A protein surface that mixes carboxylates with exposed aliphatic and aromatic side chains poses a double problem: a binder must cover the nonpolar groups while compensating any charges it removes from water. The largely helical site considered here, on an ABM domain-containing protein from Pseudomonadota, is such a surface, and the binder is a nanobody. All structures and binding effects are model predictions, and experiments might show otherwise.

Target sequence: MNIKKPISLLAAASLSFAANAQVVLINPFTVPEGHVEETLVFWETARDFLQEEDGYVSTNLHKALSEGATFEFINVAIWESEDSFKKATGNMQAYFKENGIRAPEGVKNDPALYQVIRN

Starting nanobody sequence: QVQLQESGGGLVQPGGSLRLSCAASGFTDNTITMSWVRQAPGEGREWVSFILVSTDSTYYADSVKGRFTIARDNVKNTLYLLMDSLKSDDTAVYYCAKAVKGRGKKPETYWGQGTQVTVSS

Predicted starting complex, target first:
Amino acid sequence: MNIKKPISLLAAASLSFAANAQVVLINPFTVPEGHVEETLVFWETARDFLQEEDGYVSTNLHKALSEGATFEFINVAIWESEDSFKKATGNMQAYFKENGIRAPEGVKNDPALYQVIRN
Amino acid sequence: QVQLQESGGGLVQPGGSLRLSCAASGFTDNTITMSWVRQAPGEGREWVSFILVSTDSTYYADSVKGRFTIARDNVKNTLYLLMDSLKSDDTAVYYCAKAVKGRGKKPETYWGQGTQVTVSS
Repeated sequence: MNIKKPISLLAAASLSFAANAQVVLINPFTVPEGHVEETLVFWETARDFLQEEDGYVSTNLHKALSEGATFEFINVAIWESEDSFKKATGNMQAYFKENGIRAPEGVKNDPALYQVIRN
Repeated sequence: QVQLQESGGGLVQPGGSLRLSCAASGFTDNTITMSWVRQAPGEGREWVSFILVSTDSTYYADSVKGRFTIARDNVKNTLYLLMDSLKSDDTAVYYCAKAVKGRGKKPETYWGQGTQVTVSS
């Protein structure tokens, strides 16, 4: 059973605002023709690992609706902190190396952390 | 304790076929992948195929794509590798591997003892 603390969208007077500072991972993918299914398997492998790491909140993989869009997929994930994201992705990268898990040939992604500055 | 035992290796001529089996016993519920990994003499390990347990999706290395098929039998708790159109470059010891990951825990990989596949004319 997965029991998680509720995500606080509001800071109470007794709560530190730093404790509510989540970060957003945005990771766009360029996918060569014929490699969509392999890319989905790669992404699912990463998701299965990362959802079991401390600090993971959520992730959603988005598919482009426009035929002219630069990126076939964009992953948007929420993490409790930059530190938890860095630790989790480091653990995942070590696991991928040990288990021979690599992105499909020609797939490009550009993950980076962001925060909300307007809403 | 997780135990993995491979079988089905042997000597085969180029163009031939083999089916490898991996019997699994004594393991936890937190399996992420089941894989076939090979190591040729004087070479590093090569991951040839895996099954992602959550979706049953399969992955193949480019060197074996179209020739090898991975499958599992959940009733027998057995992983298979069907190898067709074998080449001399496929000569290696083939290992079965199982990766597990619990919440907040380090991943662990369990290995079998390996089975020899030799492709020679």

Numbering is sequential along each chain and follows no antibody scheme. Each candidate carries replacements in the binder and is compared with the reference, the best design so far, which is initially the starting nanobody.

The first candidate, G104→T, alters a CDR3 glycine that shares a backbone-to-backbone hydrogen bond with target E52. Introducing it greatly lowers predicted affinity. No reliable bound structure emerges, but a β-branched residue may resist the backbone conformation that this bond requires.

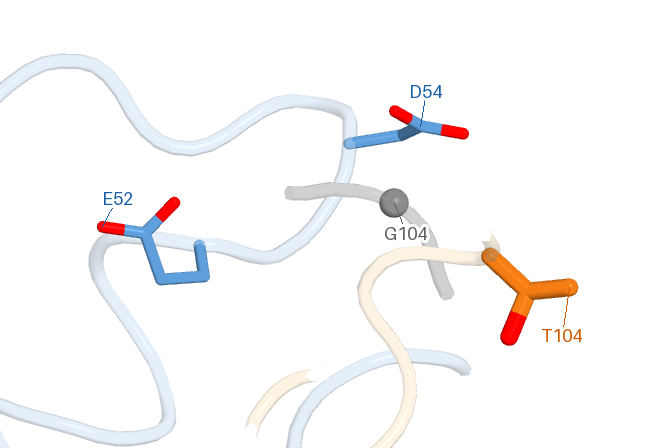
G104→T is overlaid on the reference pose near target E52 and D54, with the old side chain gray, the new one orange and target residues blue. The close-ups each come from a single predicted structure, whose polar contacts are dashed; only those that persist from model to model count as bonds in the text.

T55→D changes a CDR2 residue that only grazes target E44. The predicted result is a large loss of affinity. The placement of the binder becomes uncertain, and repulsion between the new carboxylate and E44 is a plausible cause.

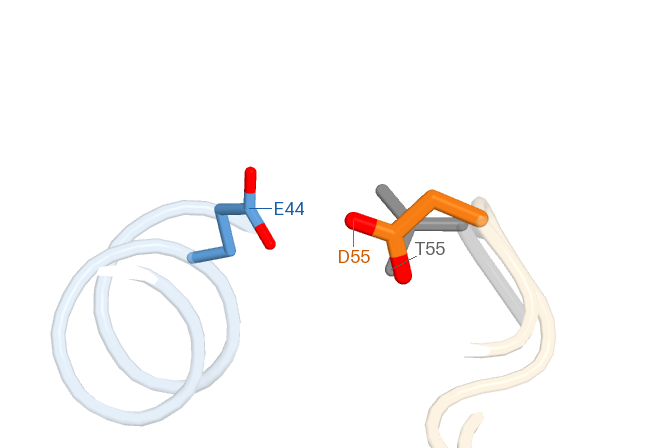
T55→D is overlaid on the reference pose beside target E44.

P107→I replaces a CDR3 proline resting against target F49 and Y95. Compared with the reference, it produces much looser modelled binding. New contacts cannot be assigned; since isoleucine is also nonpolar, the shape or backbone restraint of proline probably matters.

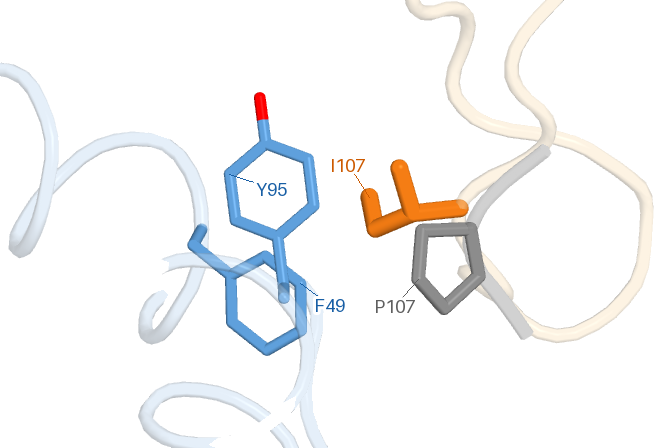
P107→I is superimposed on the reference pose with target F49 and Y95.

Y59→F/K101→N/P107→L alters the same proline, a CDR2 tyrosine without persistent target contact, and a CDR3 lysine that lies against target F49 and E52 and forms a salt bridge with E53. With these replacements, the predicted hold on the target loosens sharply. No dependable pose results. Loss of the salt bridge or the proline could be responsible, but the effects are not separated.

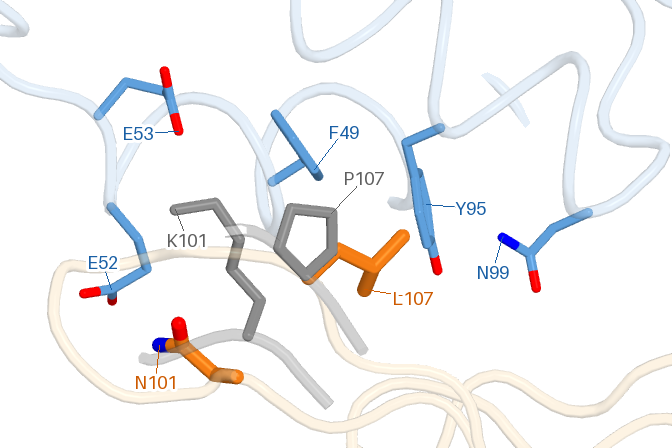
K101→N/P107→L is overlaid on the reference pose near target F49, E52, E53 and Y95.

I32→K changes a CDR1 residue in marginal contact with target D48, F49 and Y95. If it is made, the binder is expected to bind better. The lysine lies against target E52 and forms a salt bridge with it, which likely contributes more than the glancing contacts of isoleucine. This candidate becomes the reference.

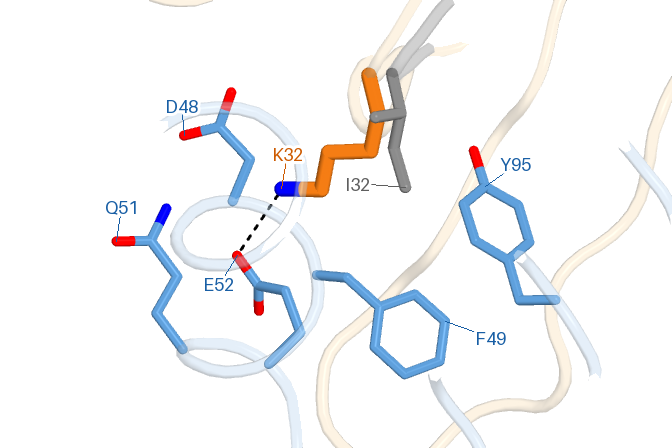
I32→K is shown with target D48, F49, E52 and Y95.

T58→L/R103→H/G104→R spans CDR2 and CDR3. Binder T58 brushes target V41, binder R103 hydrogen-bonds to the target Q51 backbone and lies against E52, and both R103 and G104 use their backbones to hydrogen-bond to that glutamate. The combination brings a steep decline in predicted binding. The complex is poorly defined; removal of G104 is a likely contributor, although the other replacements may add to it.

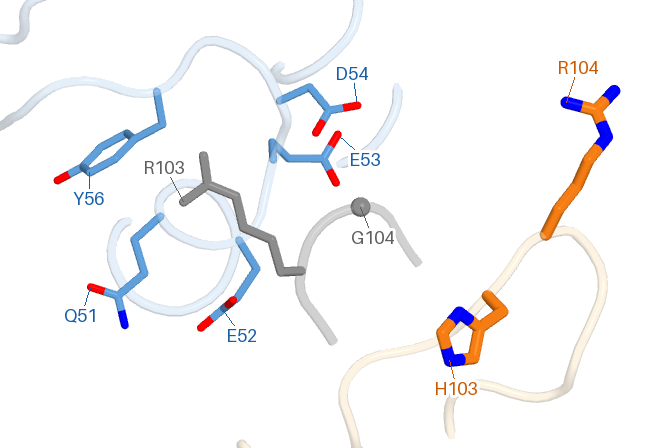
R103→H/G104→R is superimposed on the reference pose near target Q51, E52, E53 and D54.

S57→K replaces a CDR2 serine that hydrogen-bonds to target E44 in the reference. Introducing it markedly lowers computed affinity. No trustworthy pose is obtained. Although lysine complements the charge of E44, it may be too long for a space that suits a small hydroxyl group.

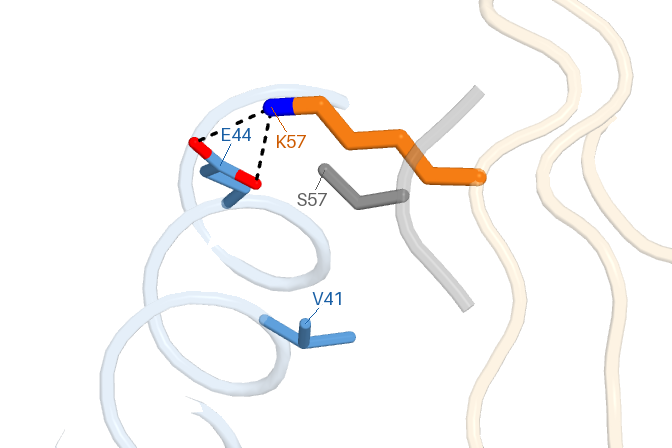
S57→K is shown with target V41 and E44.

In T33→N/L52→V/S54→E, the original CDR1 threonine skims target Y95, while in CDR2 the leucine covers target E44 and T45 and the serine hydrogen-bonds to target D48. This candidate shows a large predicted affinity loss. Its contacts are unresolved, but a glutamate facing D48 is one plausible liability among the three.

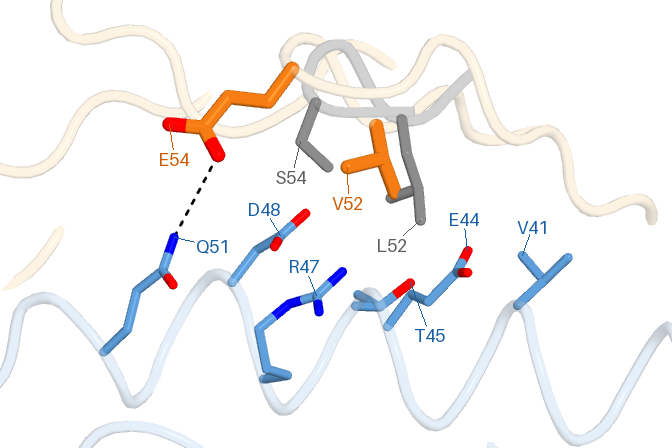
L52→V/S54→E is shown with target V41, E44, T45 and D48.

L52→N alone replaces the leucine lying over target E44 and T45. Relative to the reference, it produces far looser predicted binding. The asparagine gains a hydrogen bond to target D48 but gives up the packing, which suggests that nonpolar coverage of this helix is worth more than the polar contact.

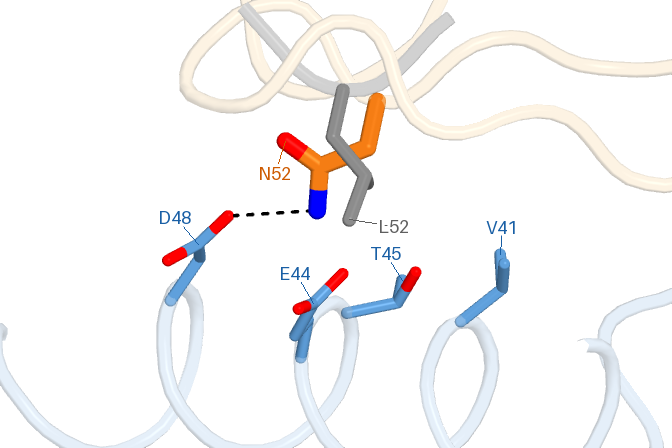
L52→N appears beside target V41, E44, T45 and D48.

T55→Y/T58→A/A99→S changes two threonines, the first lightly touching target E44 and R47 and the second V41, and a CDR3 alanine seated against target Y95. With this set, the modelled hold on the target loosens greatly. No bound arrangement can be trusted. Added bulk at binder position 55 or a hydroxyl against the target aromatic ring might each be unfavorable.

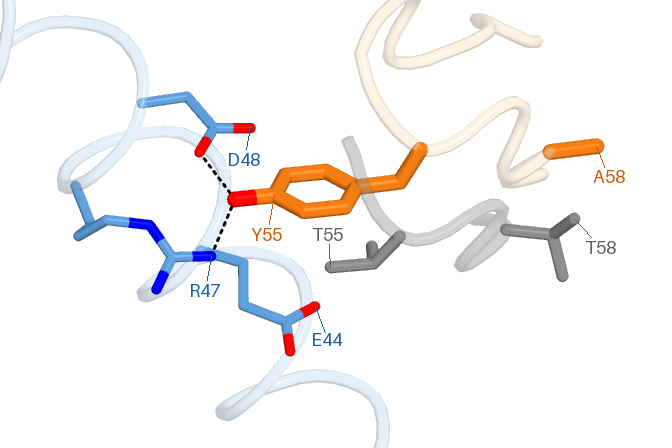
T55→Y/T58→A is shown with target E44, R47 and D48.

G104→S puts a small side chain on the glycine whose backbone bonds to that of target E52. If it is made, the binder is predicted to bind much worse. The pose is again indeterminate. Because serine fares as threonine does, β-branching is an insufficient explanation, and the loop probably needs the conformational freedom or minimal size of glycine.

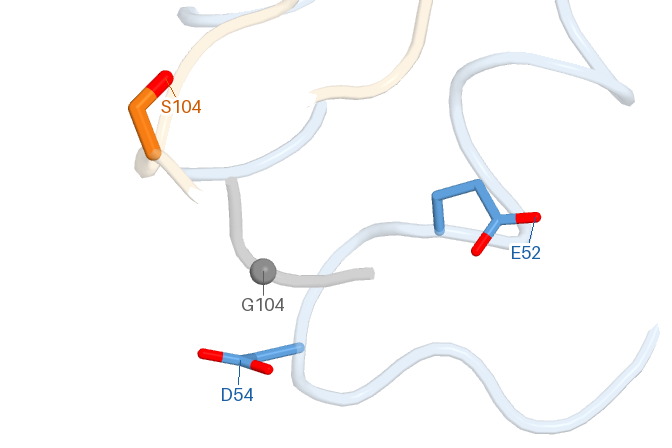
G104→S is overlaid on the reference pose beside target E52 and D54.

T55→Y by itself alters the threonine at the edge of target E44 and R47. Introducing it yields a severe decline in computed binding. No credible pose is found, possibly because the ring crowds the target helix. This replacement could account for the earlier T55→Y/T58→A/A99→S result, leaving the effects of its two companions unknown.

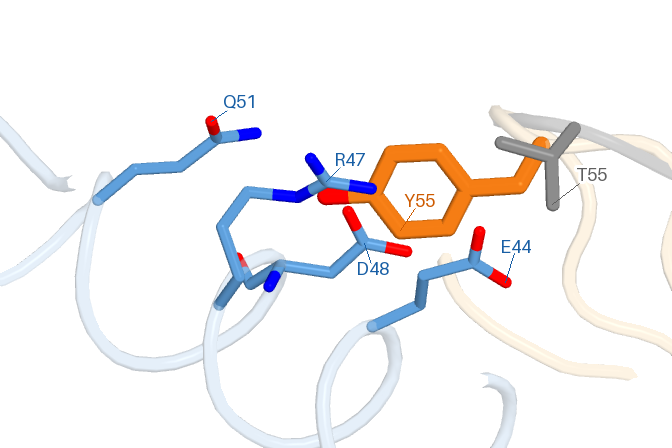
T55→Y is superimposed on the reference pose with target E44, R47, D48 and Q51.

G102→A adds a methyl group to a CDR3 glycine that scarcely reaches target E52. Introducing it raises predicted affinity. The alanine remains just as peripheral, and binder K101 loses a hydrogen bond to the target E52 backbone, so the contacts do not explain the gain. Reduced loop flexibility is one possibility. The new reference carries both K32 and A102.

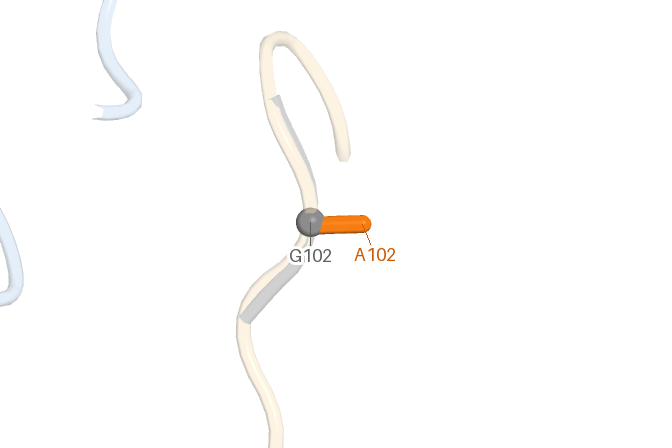
G102→A is shown with no target residue near enough to be drawn.

K32→L/T33→I/L52→I replaces the lysine that contacts target D48 and pairs with E52, the threonine that skims target Y95, and the leucine over target E44 and T45. The outcome is a predicted affinity gain. Binder L32 now packs against target D48, F49 and Y95, and binder I33 against target N99 and I101. Binder I52 reaches target V41 as well as E44 and T45, while binder F50 gains contact with T45. Broader nonpolar packing appears to outweigh the lost salt bridge, although no single replacement can be credited. All three pass into the reference.

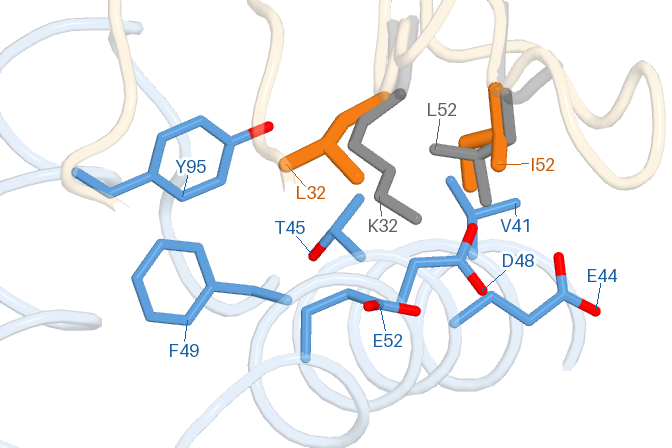
K32→L/L52→I is shown with target V41, E44, T45, D48, F49 and Y95.

I33→V/S54→Y/P107→V alters the isoleucine against target N99 and I101, the serine bonded to target D48, and the proline on target F49 and Y95. Compared with the reference, it produces much weaker modelled binding. The binder cannot be placed with confidence. Loss of the proline fits earlier results, but a bulky tyrosine or a shortened isoleucine may also contribute.

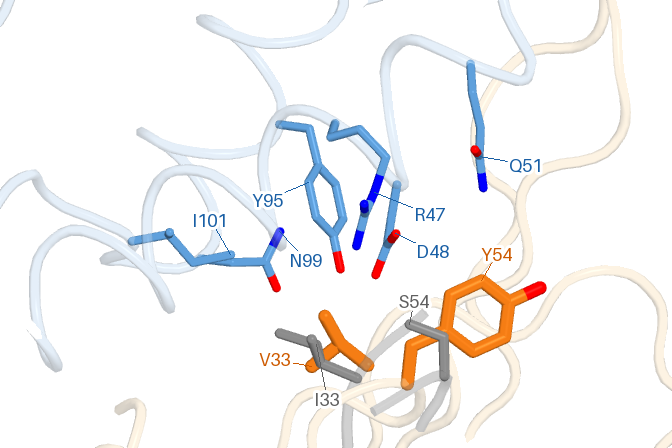
I33→V/S54→Y is shown with target D48, Y95, N99 and I101.

S54→D exchanges the hydroxyl that hydrogen-bonds to target D48 for a carboxylate. With it, the predicted hold on the target loosens drastically. The aspartate forms a salt bridge with target R47 but also presses against the like-charged D48. Repulsion and the lost hydrogen bond probably outweigh the new ion pair, and the reference is retained.

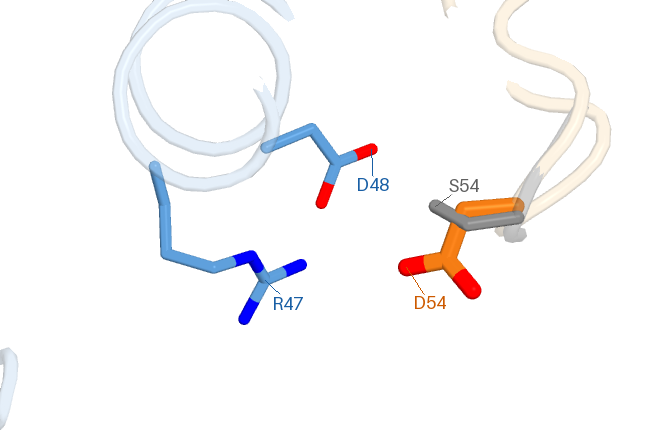
S54→D is shown with target R47 and D48.

The best design overall is I32→L/T33→I/L52→I/G102→A relative to the start. Its interface is modelled with confidence, and its predicted binding is far better than that of the starting nanobody.

Final nanobody sequence: QVQLQESGGGLVQPGGSLRLSCAASGFTDNTLIMSWVRQAPGEGREWVSFIIVSTDSTYYADSVKGRFTIARDNVKNTLYLLMDSLKSDDTAVYYCAKAVKARGKKPETYWGQGTQVTVSS

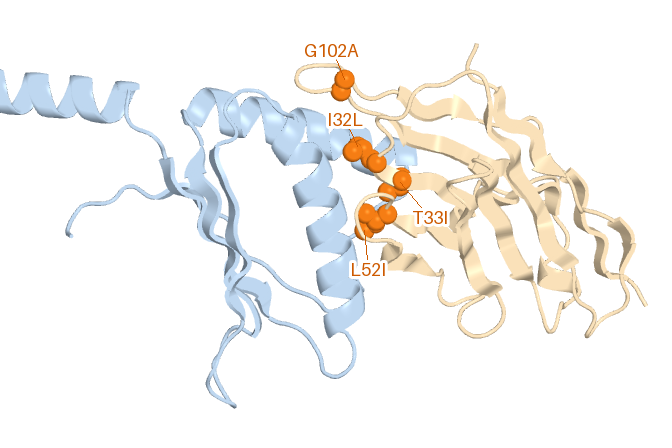
The whole final complex is shown with the target pale blue, the binder pale orange and the side chains that differ from the start as orange spheres.

Against this target, the predictions favor nonpolar packing supported by closely fitted polar contacts. Binder L32, A99, P107 and the K101 side chain cover the target F49/Y95 patch, binder F50 and I52 cover target V41 and T45, and binder I33 and W47 meet the segment around target N99. Aliphatic residues at binder positions 32, 33 and 52 are favored as a set, although lysine at 32 also improves on the original isoleucine. Small hydroxyl residues at binder positions 54, 55 and 57 suit target D48 and E44, while binder K65 and K101 pair with target E38 and E53, respectively. In CDR3, R103 and G104 hydrogen-bond to the target backbone at Q51 and E52, and alanine is preferred to glycine at binder position 102.

The predictions disfavor carboxylates at binder positions 54 and 55, large side chains at 55 and 57, a polar residue such as asparagine at 52, and replacement of G104 or P107. A new hydrogen bond or salt bridge is not enough by itself when it sacrifices close packing or brings like charges together.